Scientist: Which surface of the target, a lysozyme from Enterobacterales, does this minibinder cover? Here are the sequences.

Target: MGQAAQFFRDDLSQFEVAVSSLVSVPLSQHQFDALVSFTFNLGESNLKNSTLLKKLNAGDYSGATEEFPRWNRADGRVVEGLTRRRLAERDMFLA

Starting binder: MNLLTLKEVKEIAENAVQKLIDDGFEVVSLLTMYNEEDDGTISYAVFLDYKLPGSDEVKSAVISLTEKDKISTVRKRFSKLINEILAER

In silico complex, binder last:
């Protein structure tokens, strides 16, 4: 039973738990934090079903990195603010 | 087989948040994000920033779904979210 809706709380623990439980390969702290940011914005089910996670769990860190920028579209268009957010998450993942 | 479109997801989200607006909440932003996964499936994330009546605190919620989800299930998810937010006041 997947979670349909997620609320922001004072801590990000639900998203941290989601990343920890879904990722099966080693992560640095920066990689973990990038994925928590991604999951907060896009939801746990999207991480679970994402090409990003599929590549990451297959050991393809480089391929996973390239997936962040693809999530920059909303409401029928590319959104500049989303592009900046995704690139910041990617840069954090690479750090 | 009827796959959910971006238009349908946006309409569901907009209709749902109208209930918050009617009850005095502020909708700071509502975005329906999407991406095509390698297997061709369209994934959606609806991200909502809102304020309770009389509060300056921005709160956030996200609903994730795919084009393969049933529209009736998606409507129920949004109704549940809206009821939970309304209960916060």
């Amino acid at each position: 039973m997947g979670q349909a809706a997620q609320f922001f709380r004072d801590d990000l623990s639900q998203f941290e738990v989601a990343v920890s439980s879904l990722v099966s390969v080693p992560l640095s702290q920066h990689q973990f934090d990038a994925l928590v940011s991604f999951t907060f914005n896009l939801g746990e089910s999207n991480l679970k079903n994402s090409t990003l996670l599929k590549k990451l769990n297959a050991g393809d860190y480089s391929g996973a990195t390239e997936e962040f920028p693809r999530w920059n579209r909303a409401d029928g268009r590319v959104v500049e603010g989303l592009t900046r957010r995704r690139l910041a998450e990617r840069d954090m993942f690479l750090a | 087989m009827n796959l959910l479109t971006l238009k349908e997801v946006k309409e569901i989200a907009e209709n749902a948040v109208q209930k918050l607006i009617d009850d005095g909440f502020e909708v700071v932003s509502l975005l329906t994000m999407y991406n095509e996964e390698d297997d061709g499936t369209i994934s959606y994330a609806v991200f909502l920033d809102y304020k309770l009546p009389g509060s300056d605190e921005v709160k956030s919620a996200v609903i994730s779904l795919t084009e393969k989800d049933k529209i009736s299930t998606v409507r129920k998810r949004f109704s549940k979210l809206i009821n939970e937010i309304l209960a916060e006041r």

Colleague: It covers several helices and an adjoining loop. The binder's first strand pairs with the loop backbone at target Arg73 and Asp75, while its second and third strands lie over target Phe40, Leu42 and their neighbours. All structures and outcomes here are computed, and none comes from a binding measurement.

Scientist: What does Met33Gly/Ala61Tyr/Arg77Val do to the binder?

Colleague: Met33, in the first strand, rests against target Asn41, Leu42 and Leu82. Ala61 meets target Phe7, and Arg77 meets target Ala4. This mutant ranks far worse than the start, with no reliable binding pose. Glycine may empty a hydrophobic contact and loosen the strand, but the other mutations could also contribute.

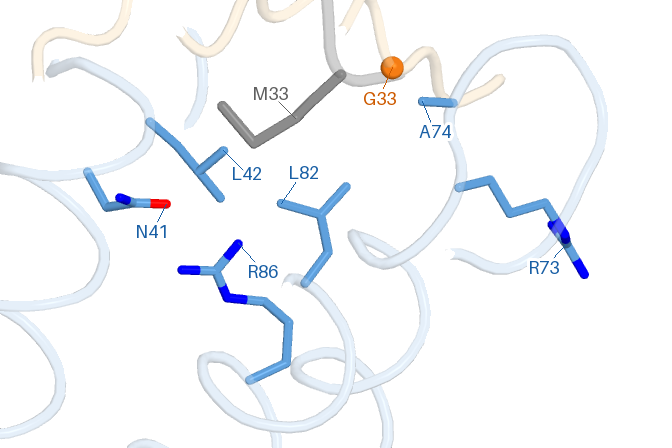
Met33Gly near target Asn41, Leu42 and Leu82, with the old side chain gray, the new orange and target residues blue. Here and below, any dashes link polar atoms that lie close in one sampled model; some don't hold up in repeat predictions, and the text doesn't count them.

Scientist: And Tyr34Asp alone?

Colleague: Tyr34 pairs its backbone with target Arg73 and lies against Arg73, Ala74 and Gly76. Predicted affinity falls steeply, and no convincing complex forms. In this background, the ring's cover over the loop seems hard to spare.

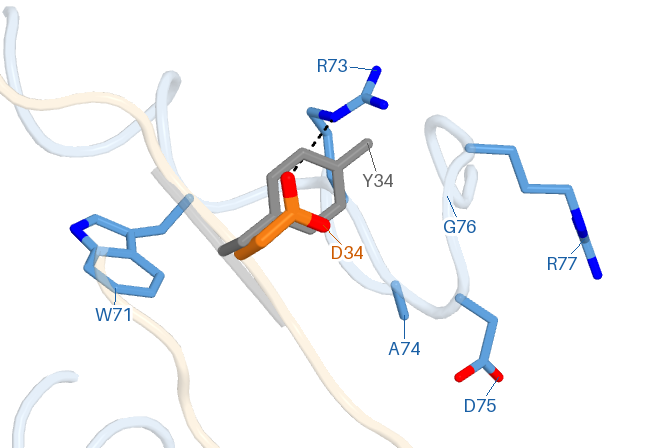
Tyr34Asp beside target Arg73, Ala74 and Gly76.

Scientist: What about Asp38Pro?

Colleague: Asp38, in a binder loop, hydrogen-bonds through its backbone to target Thr51, close to the target's similarly charged Glu67. The mutation is predicted to be severely damaging, leaving the pose uncertain. Proline lacks an amide hydrogen and restricts the backbone, which probably outweighs any relief from repulsion.

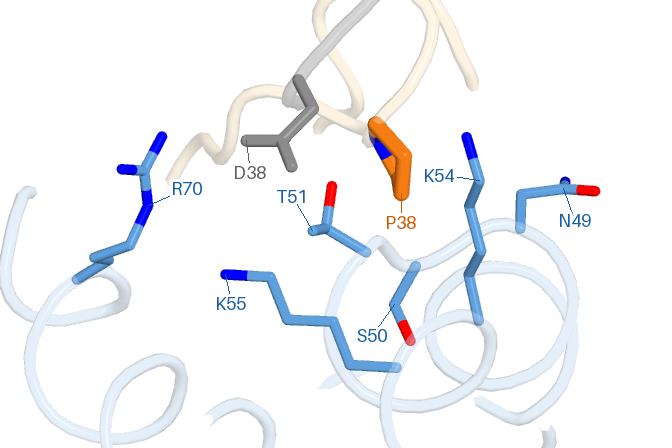
Asp38Pro laid onto the earlier pose, near target Thr51 and Arg70.

Scientist: How does Thr41Ile fare?

Colleague: Thr41, in the binder's second strand, has no lasting contact with the target. The mutant outperforms the start in silico and becomes the working design. Isoleucine makes no lasting contact either, and contacts with target Ala4, Ala5 and Gln6 disappear, so the interface doesn't explain the gain. Isoleucine may stabilize the strand.

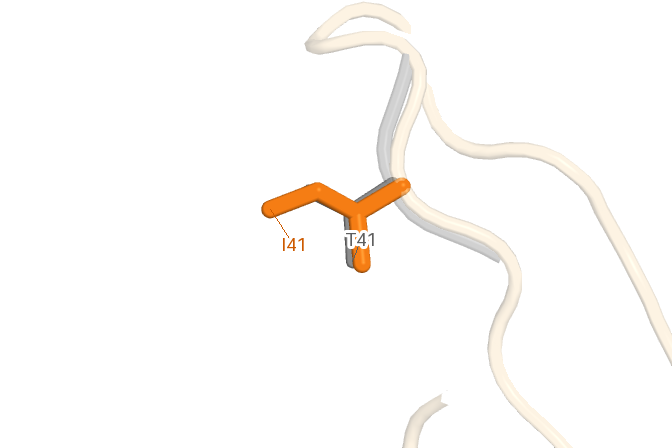
Thr41Ile, with no target residue close enough to draw.

Scientist: On that design, what happens with Tyr34Asp/Phe47Lys/Glu57Phe?

Colleague: Tyr34 still covers the target loop, second-strand Phe47 leans on target Phe40 and Asn41, and Glu57, in a loop, has no regular partner. The mutant ranks worse. Asp34 forms a salt bridge with target Arg73, Lys47 keeps the old neighbours, and Phe57 reaches target Phe8. These contacts may not repay the loss of the original rings.

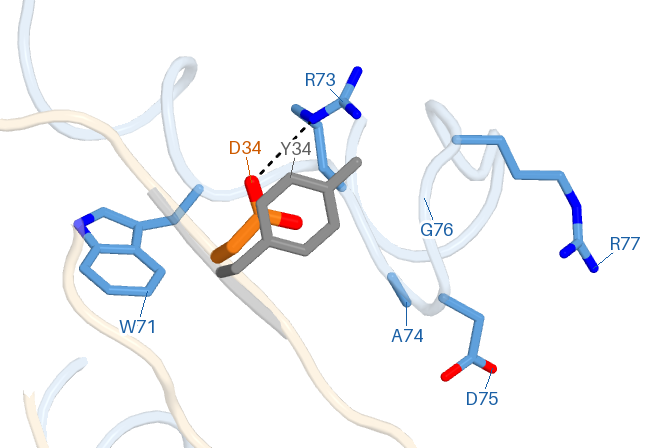
Tyr34Asp with target Trp71, Arg73 and Asp75.

Scientist: And Leu6Asn/Asp38Asn/Phe47His?

Colleague: Leu6, in the first helix, touches target Asp75. Asp38 now bridges to target Arg70 besides holding Thr51, and Phe47 sits as before. The combination is expected to reduce affinity. Both asparagines only graze the target, although His47 hydrogen-bonds to the backbone of target Phe40 and Asn41. Lost packing and the lost salt bridge are plausible costs.

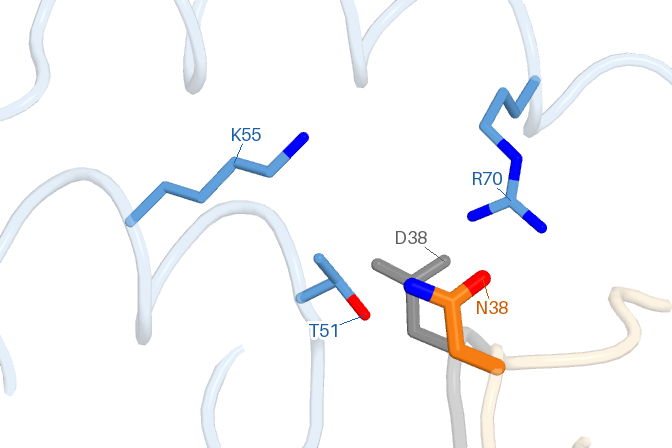
Asp38Asn near target Thr51, Lys55 and Arg70.

Scientist: What follows from Tyr34Asn/Asn35Thr/Ser60Gly?

Colleague: Next to Tyr34 on the target loop, Asn35 contacts target Arg70 and Trp71, while third-strand Ser60 touches target Phe40. The mutant underperforms badly in silico and has no dependable pose. Disturbing two interface strands together may be too much, though no single cause can be picked out.

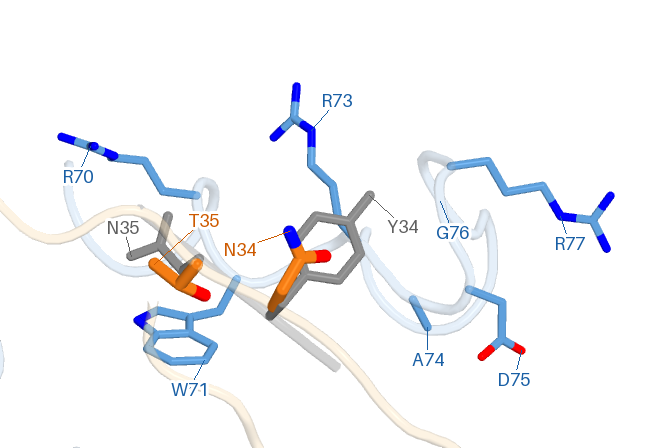
Tyr34Asn and Asn35Thr laid onto the earlier pose, by target Arg70, Trp71 and Arg73.

Scientist: How about Leu31Gln/Ser43Leu/Glu57Phe?

Colleague: Leu31 touches target Ala74, second-strand Ser43 touches target Trp71, and Glu57 remains unengaged. Predicted affinity rises, and all three mutations join the working design. Leu43 spreads across target Asn46, Asn49 and Trp71, Phe57 meets target Gln3, and Gln31 makes only glancing contact. A larger nonpolar side chain against tryptophan is an attractive explanation, but it isn't tested alone.

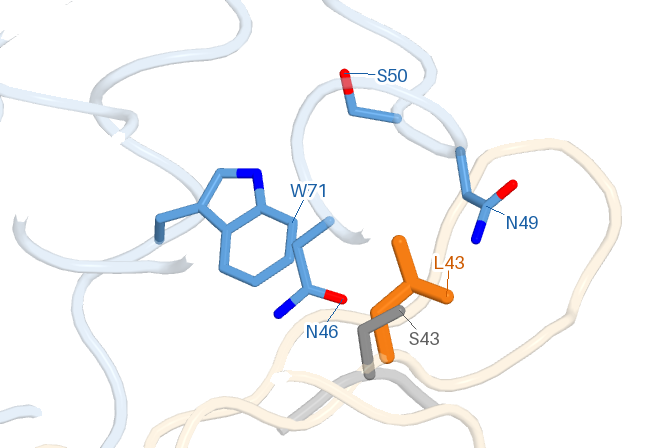
Ser43Leu among target Asn46, Asn49 and Trp71.

Scientist: What does Tyr34Asp/Phe47Lys/Thr66Ser do from there?

Colleague: Tyr34 lies on the target loop, Phe47 on target Phe40 and Asn41, and third-strand Thr66 brushes target Asn49. This ranks far worse. Salt bridges join Asp34 to target Arg73 and binder Lys10 to target Asp75, but Lys47 misses Phe40, Ser66 has no stable contact, and binder Asp38 releases target Thr51. The added charge pairs apparently cannot offset those losses.

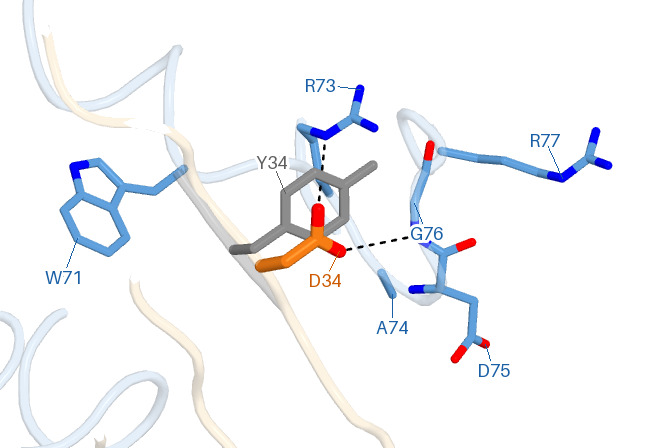
Tyr34Asp alongside target Arg73, Asp75 and Gly76.

Scientist: And Tyr34Asp/Phe47Lys/Asp49Tyr?

Colleague: The two rings start with those same contacts, and second-strand Asp49 has no consistent partner. This set is predicted to be advantageous and is carried forward. Asp34 keeps the backbone pairing and hydrogen-bonds to the backbone of target Asp75 and Gly76. Lys47 lies against target Phe40 and bonds to its backbone, Tyr49 grazes target Phe40 and Arg85, and binder Lys10 bridges to Asp75.

Asp34 and Lys47 may pay off only when they reach the target backbone. Tyr49 could encourage that, but the previous mutant also differs at position 66, so the credit is uncertain.

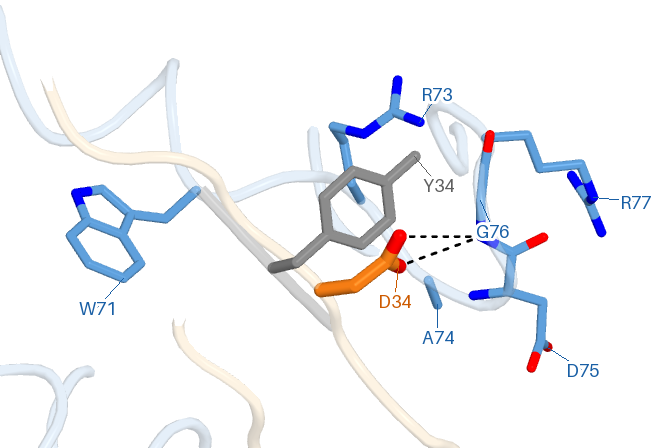
Tyr34Asp next to target Arg73, Ala74, Asp75 and Gly76.

Scientist: What about Leu6Ile/Asp34Tyr/Ser64Arg?

Colleague: Leu6 touches target Asp75, Asp34 holds the loop backbone, and third-strand Ser64 hydrogen-bonds to the backbone of target Glu44 and Ser45. Predicted affinity falls sharply, with no trustworthy pose. Arginine may crowd the serine's niche, or tyrosine may no longer suit this background.

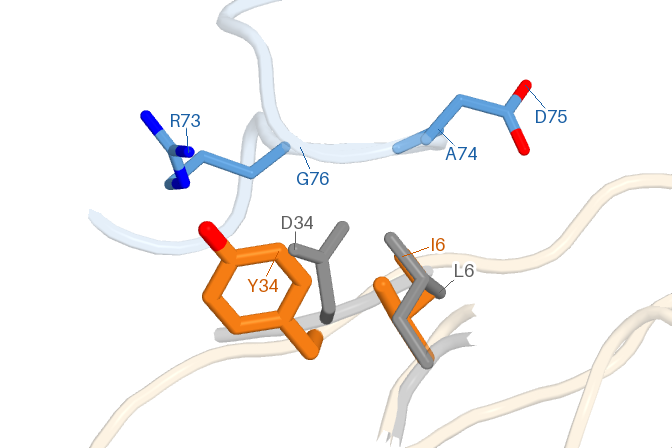
Asp34Tyr and Leu6Ile laid onto the earlier pose, near target Arg73 and Asp75.

Scientist: And Leu6His by itself?

Colleague: It replaces the leucine resting on target Asp75, and it underperforms in silico. His6 keeps that contact, but binder Asp34 and Asn35 lose hydrogen bonds to the target loop. The polar ring perhaps nudges the loop out of alignment.

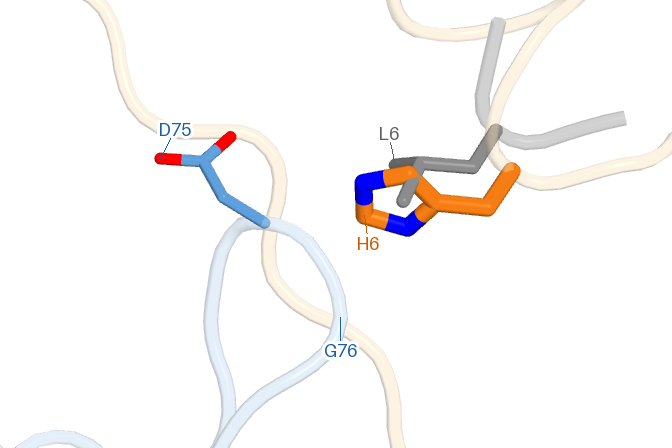
Leu6His beside target Asp75 and Gly76.

Scientist: How does Glu37Pro compare?

Colleague: Glu37 ends the first strand, touching target Ser50 and Trp71, hydrogen-bonding to Thr51 and bridging to Arg70. Proline is predicted to be tolerated, ranking about level, so the working design keeps glutamate. Pro37 lies against target Arg70 and Trp71 and bonds to Arg70 through its backbone, which may compensate for the lost polar contacts.

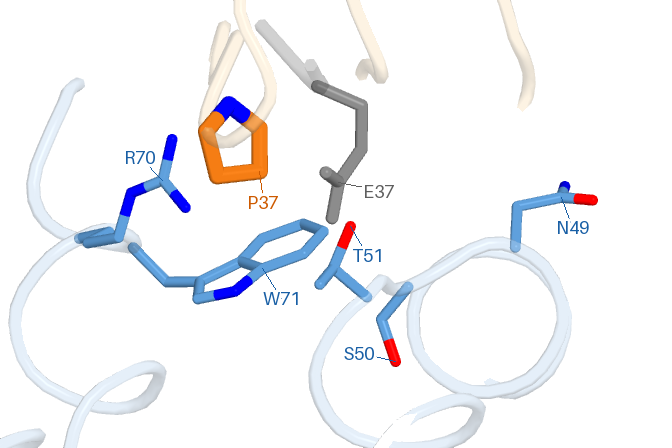
Glu37Pro near target Thr51, Arg70 and Trp71.

Scientist: What happens with Lys10Ala/Met33Glu/Val62Glu?

Colleague: Lys10 pairs with target Asp75, Met33 nestles against target Leu42 and Leu82, and Val62 covers target Phe15 and Gly43. The mutant is expected to reduce affinity greatly, and no clear pose emerges. It removes a salt bridge and puts carboxylates against largely nonpolar surfaces, where shedding their water is probably costly.

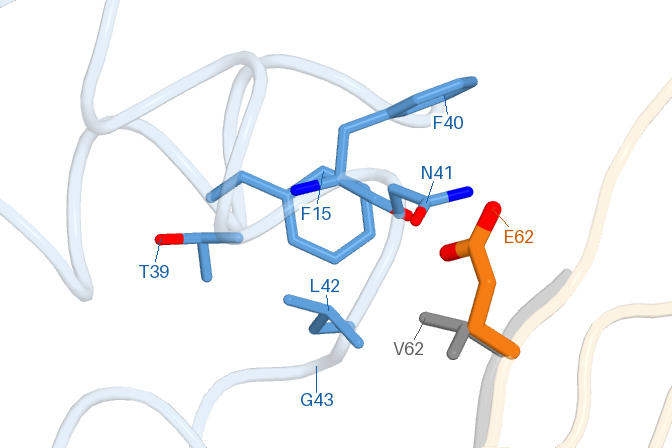
Val62Glu laid onto the earlier pose, by target Phe15, Phe40 and Gly43.

Scientist: And Glu37Thr/Ala45Val/Phe57Leu?

Colleague: Glu37 holds target Thr51 and Arg70, second-strand Ala45 sits on target Leu42, and Phe57 now just skims target Gln3. The mutant ranks far worse. Thr37 makes little contact, Val45 extends to target Asn46 and Trp71, Leu57 finds target Phe7, and binder Asp34 loses its backbone pairing. Since proline can replace Glu37, losing glutamate seems an insufficient explanation. Valine might wedge the surfaces apart.

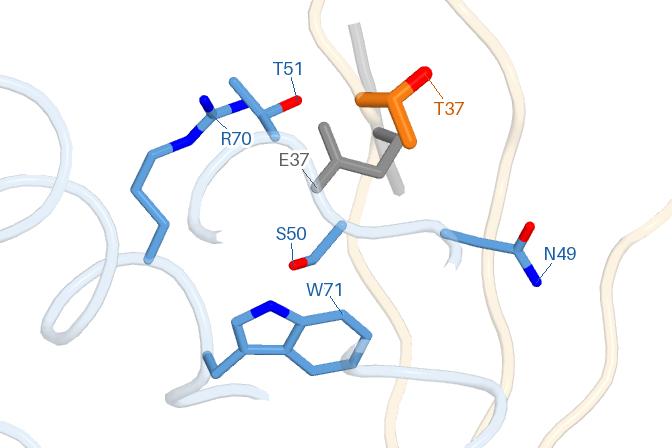
Glu37Thr with target Asn49, Thr51 and Arg70.

Scientist: What does Gln31Lys do?

Colleague: Gln31, in the first strand, rests on target Ala74. With lysine, predicted affinity falls. Lys31 only brushes target Asp75, without a salt bridge, while binder Asp34 and Asn35 lose hydrogen bonds to the loop. The longer, charged side chain seems to unsettle that fit.

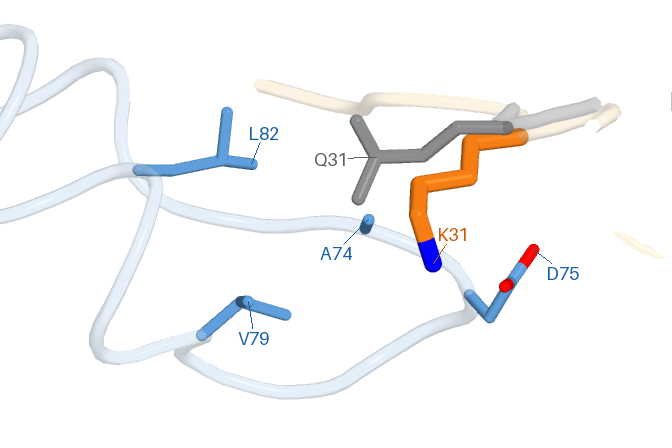
Gln31Lys near target Ala74, Asp75 and Val79.

Scientist: And Thr32Ala?

Colleague: Thr32 pairs backbone to backbone with target Asp75. Predicted affinity is essentially unchanged, and threonine stays. Alanine keeps the same bond, suggesting that the side chain matters little here.

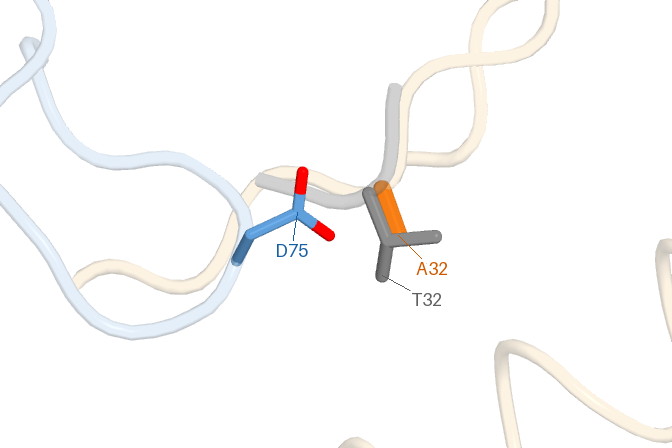
Thr32Ala beside target Asp75.

Scientist: Which design comes out best overall?

Colleague: The one carrying Leu31Gln/Tyr34Asp/Thr41Ile/Ser43Leu/Phe47Lys/Asp49Tyr/Glu57Phe. It ranks far better than the start, with a confidently predicted interface.

Its sequence is: MNLLTLKEVKEIAENAVQKLIDDGFEVVSLQTMDNEEDDGIILYAVKLYYKLPGSDFVKSAVISLTEKDKISTVRKRFSKLINEILAER

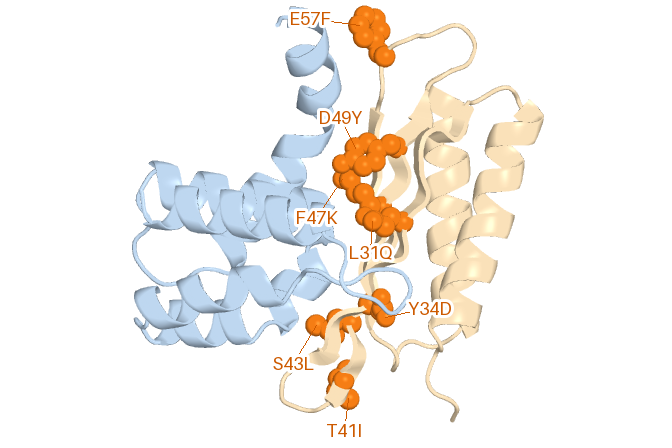
The whole final complex, with the target pale blue, the binder pale orange and side chains that differ from the start as orange spheres.

Scientist: So what does this target want from a binder?

Colleague: The predictions favor a strand that pairs with the target loop through the backbone of binder positions 32 and 34. Around it they favor nonpolar side chains: Met33 against target Leu42 and Leu82, Leu43 on target Trp71, a small Ala45 over target Leu42, Val62 by target Phe15, and Leu6 beside target Asp75.

Polar groups seem most useful when they reach the target backbone, as binder Asp34, Asn35, Lys47 and Ser64 do, although Asp34 and Lys47 are favored only in the combination that includes Tyr49. Binder Lys10 and Asp38 supply charges complementary to target Asp75 and Arg70. Position 32 accepts alanine, and 37 accepts proline.

The predictions argue against proline at binder position 38, histidine at 6 and lysine at 31. Less certainly, because the mutations come in groups, they also disfavor glycine at 33, negative charge at 33 or 62, and extra bulk at 45 or 64.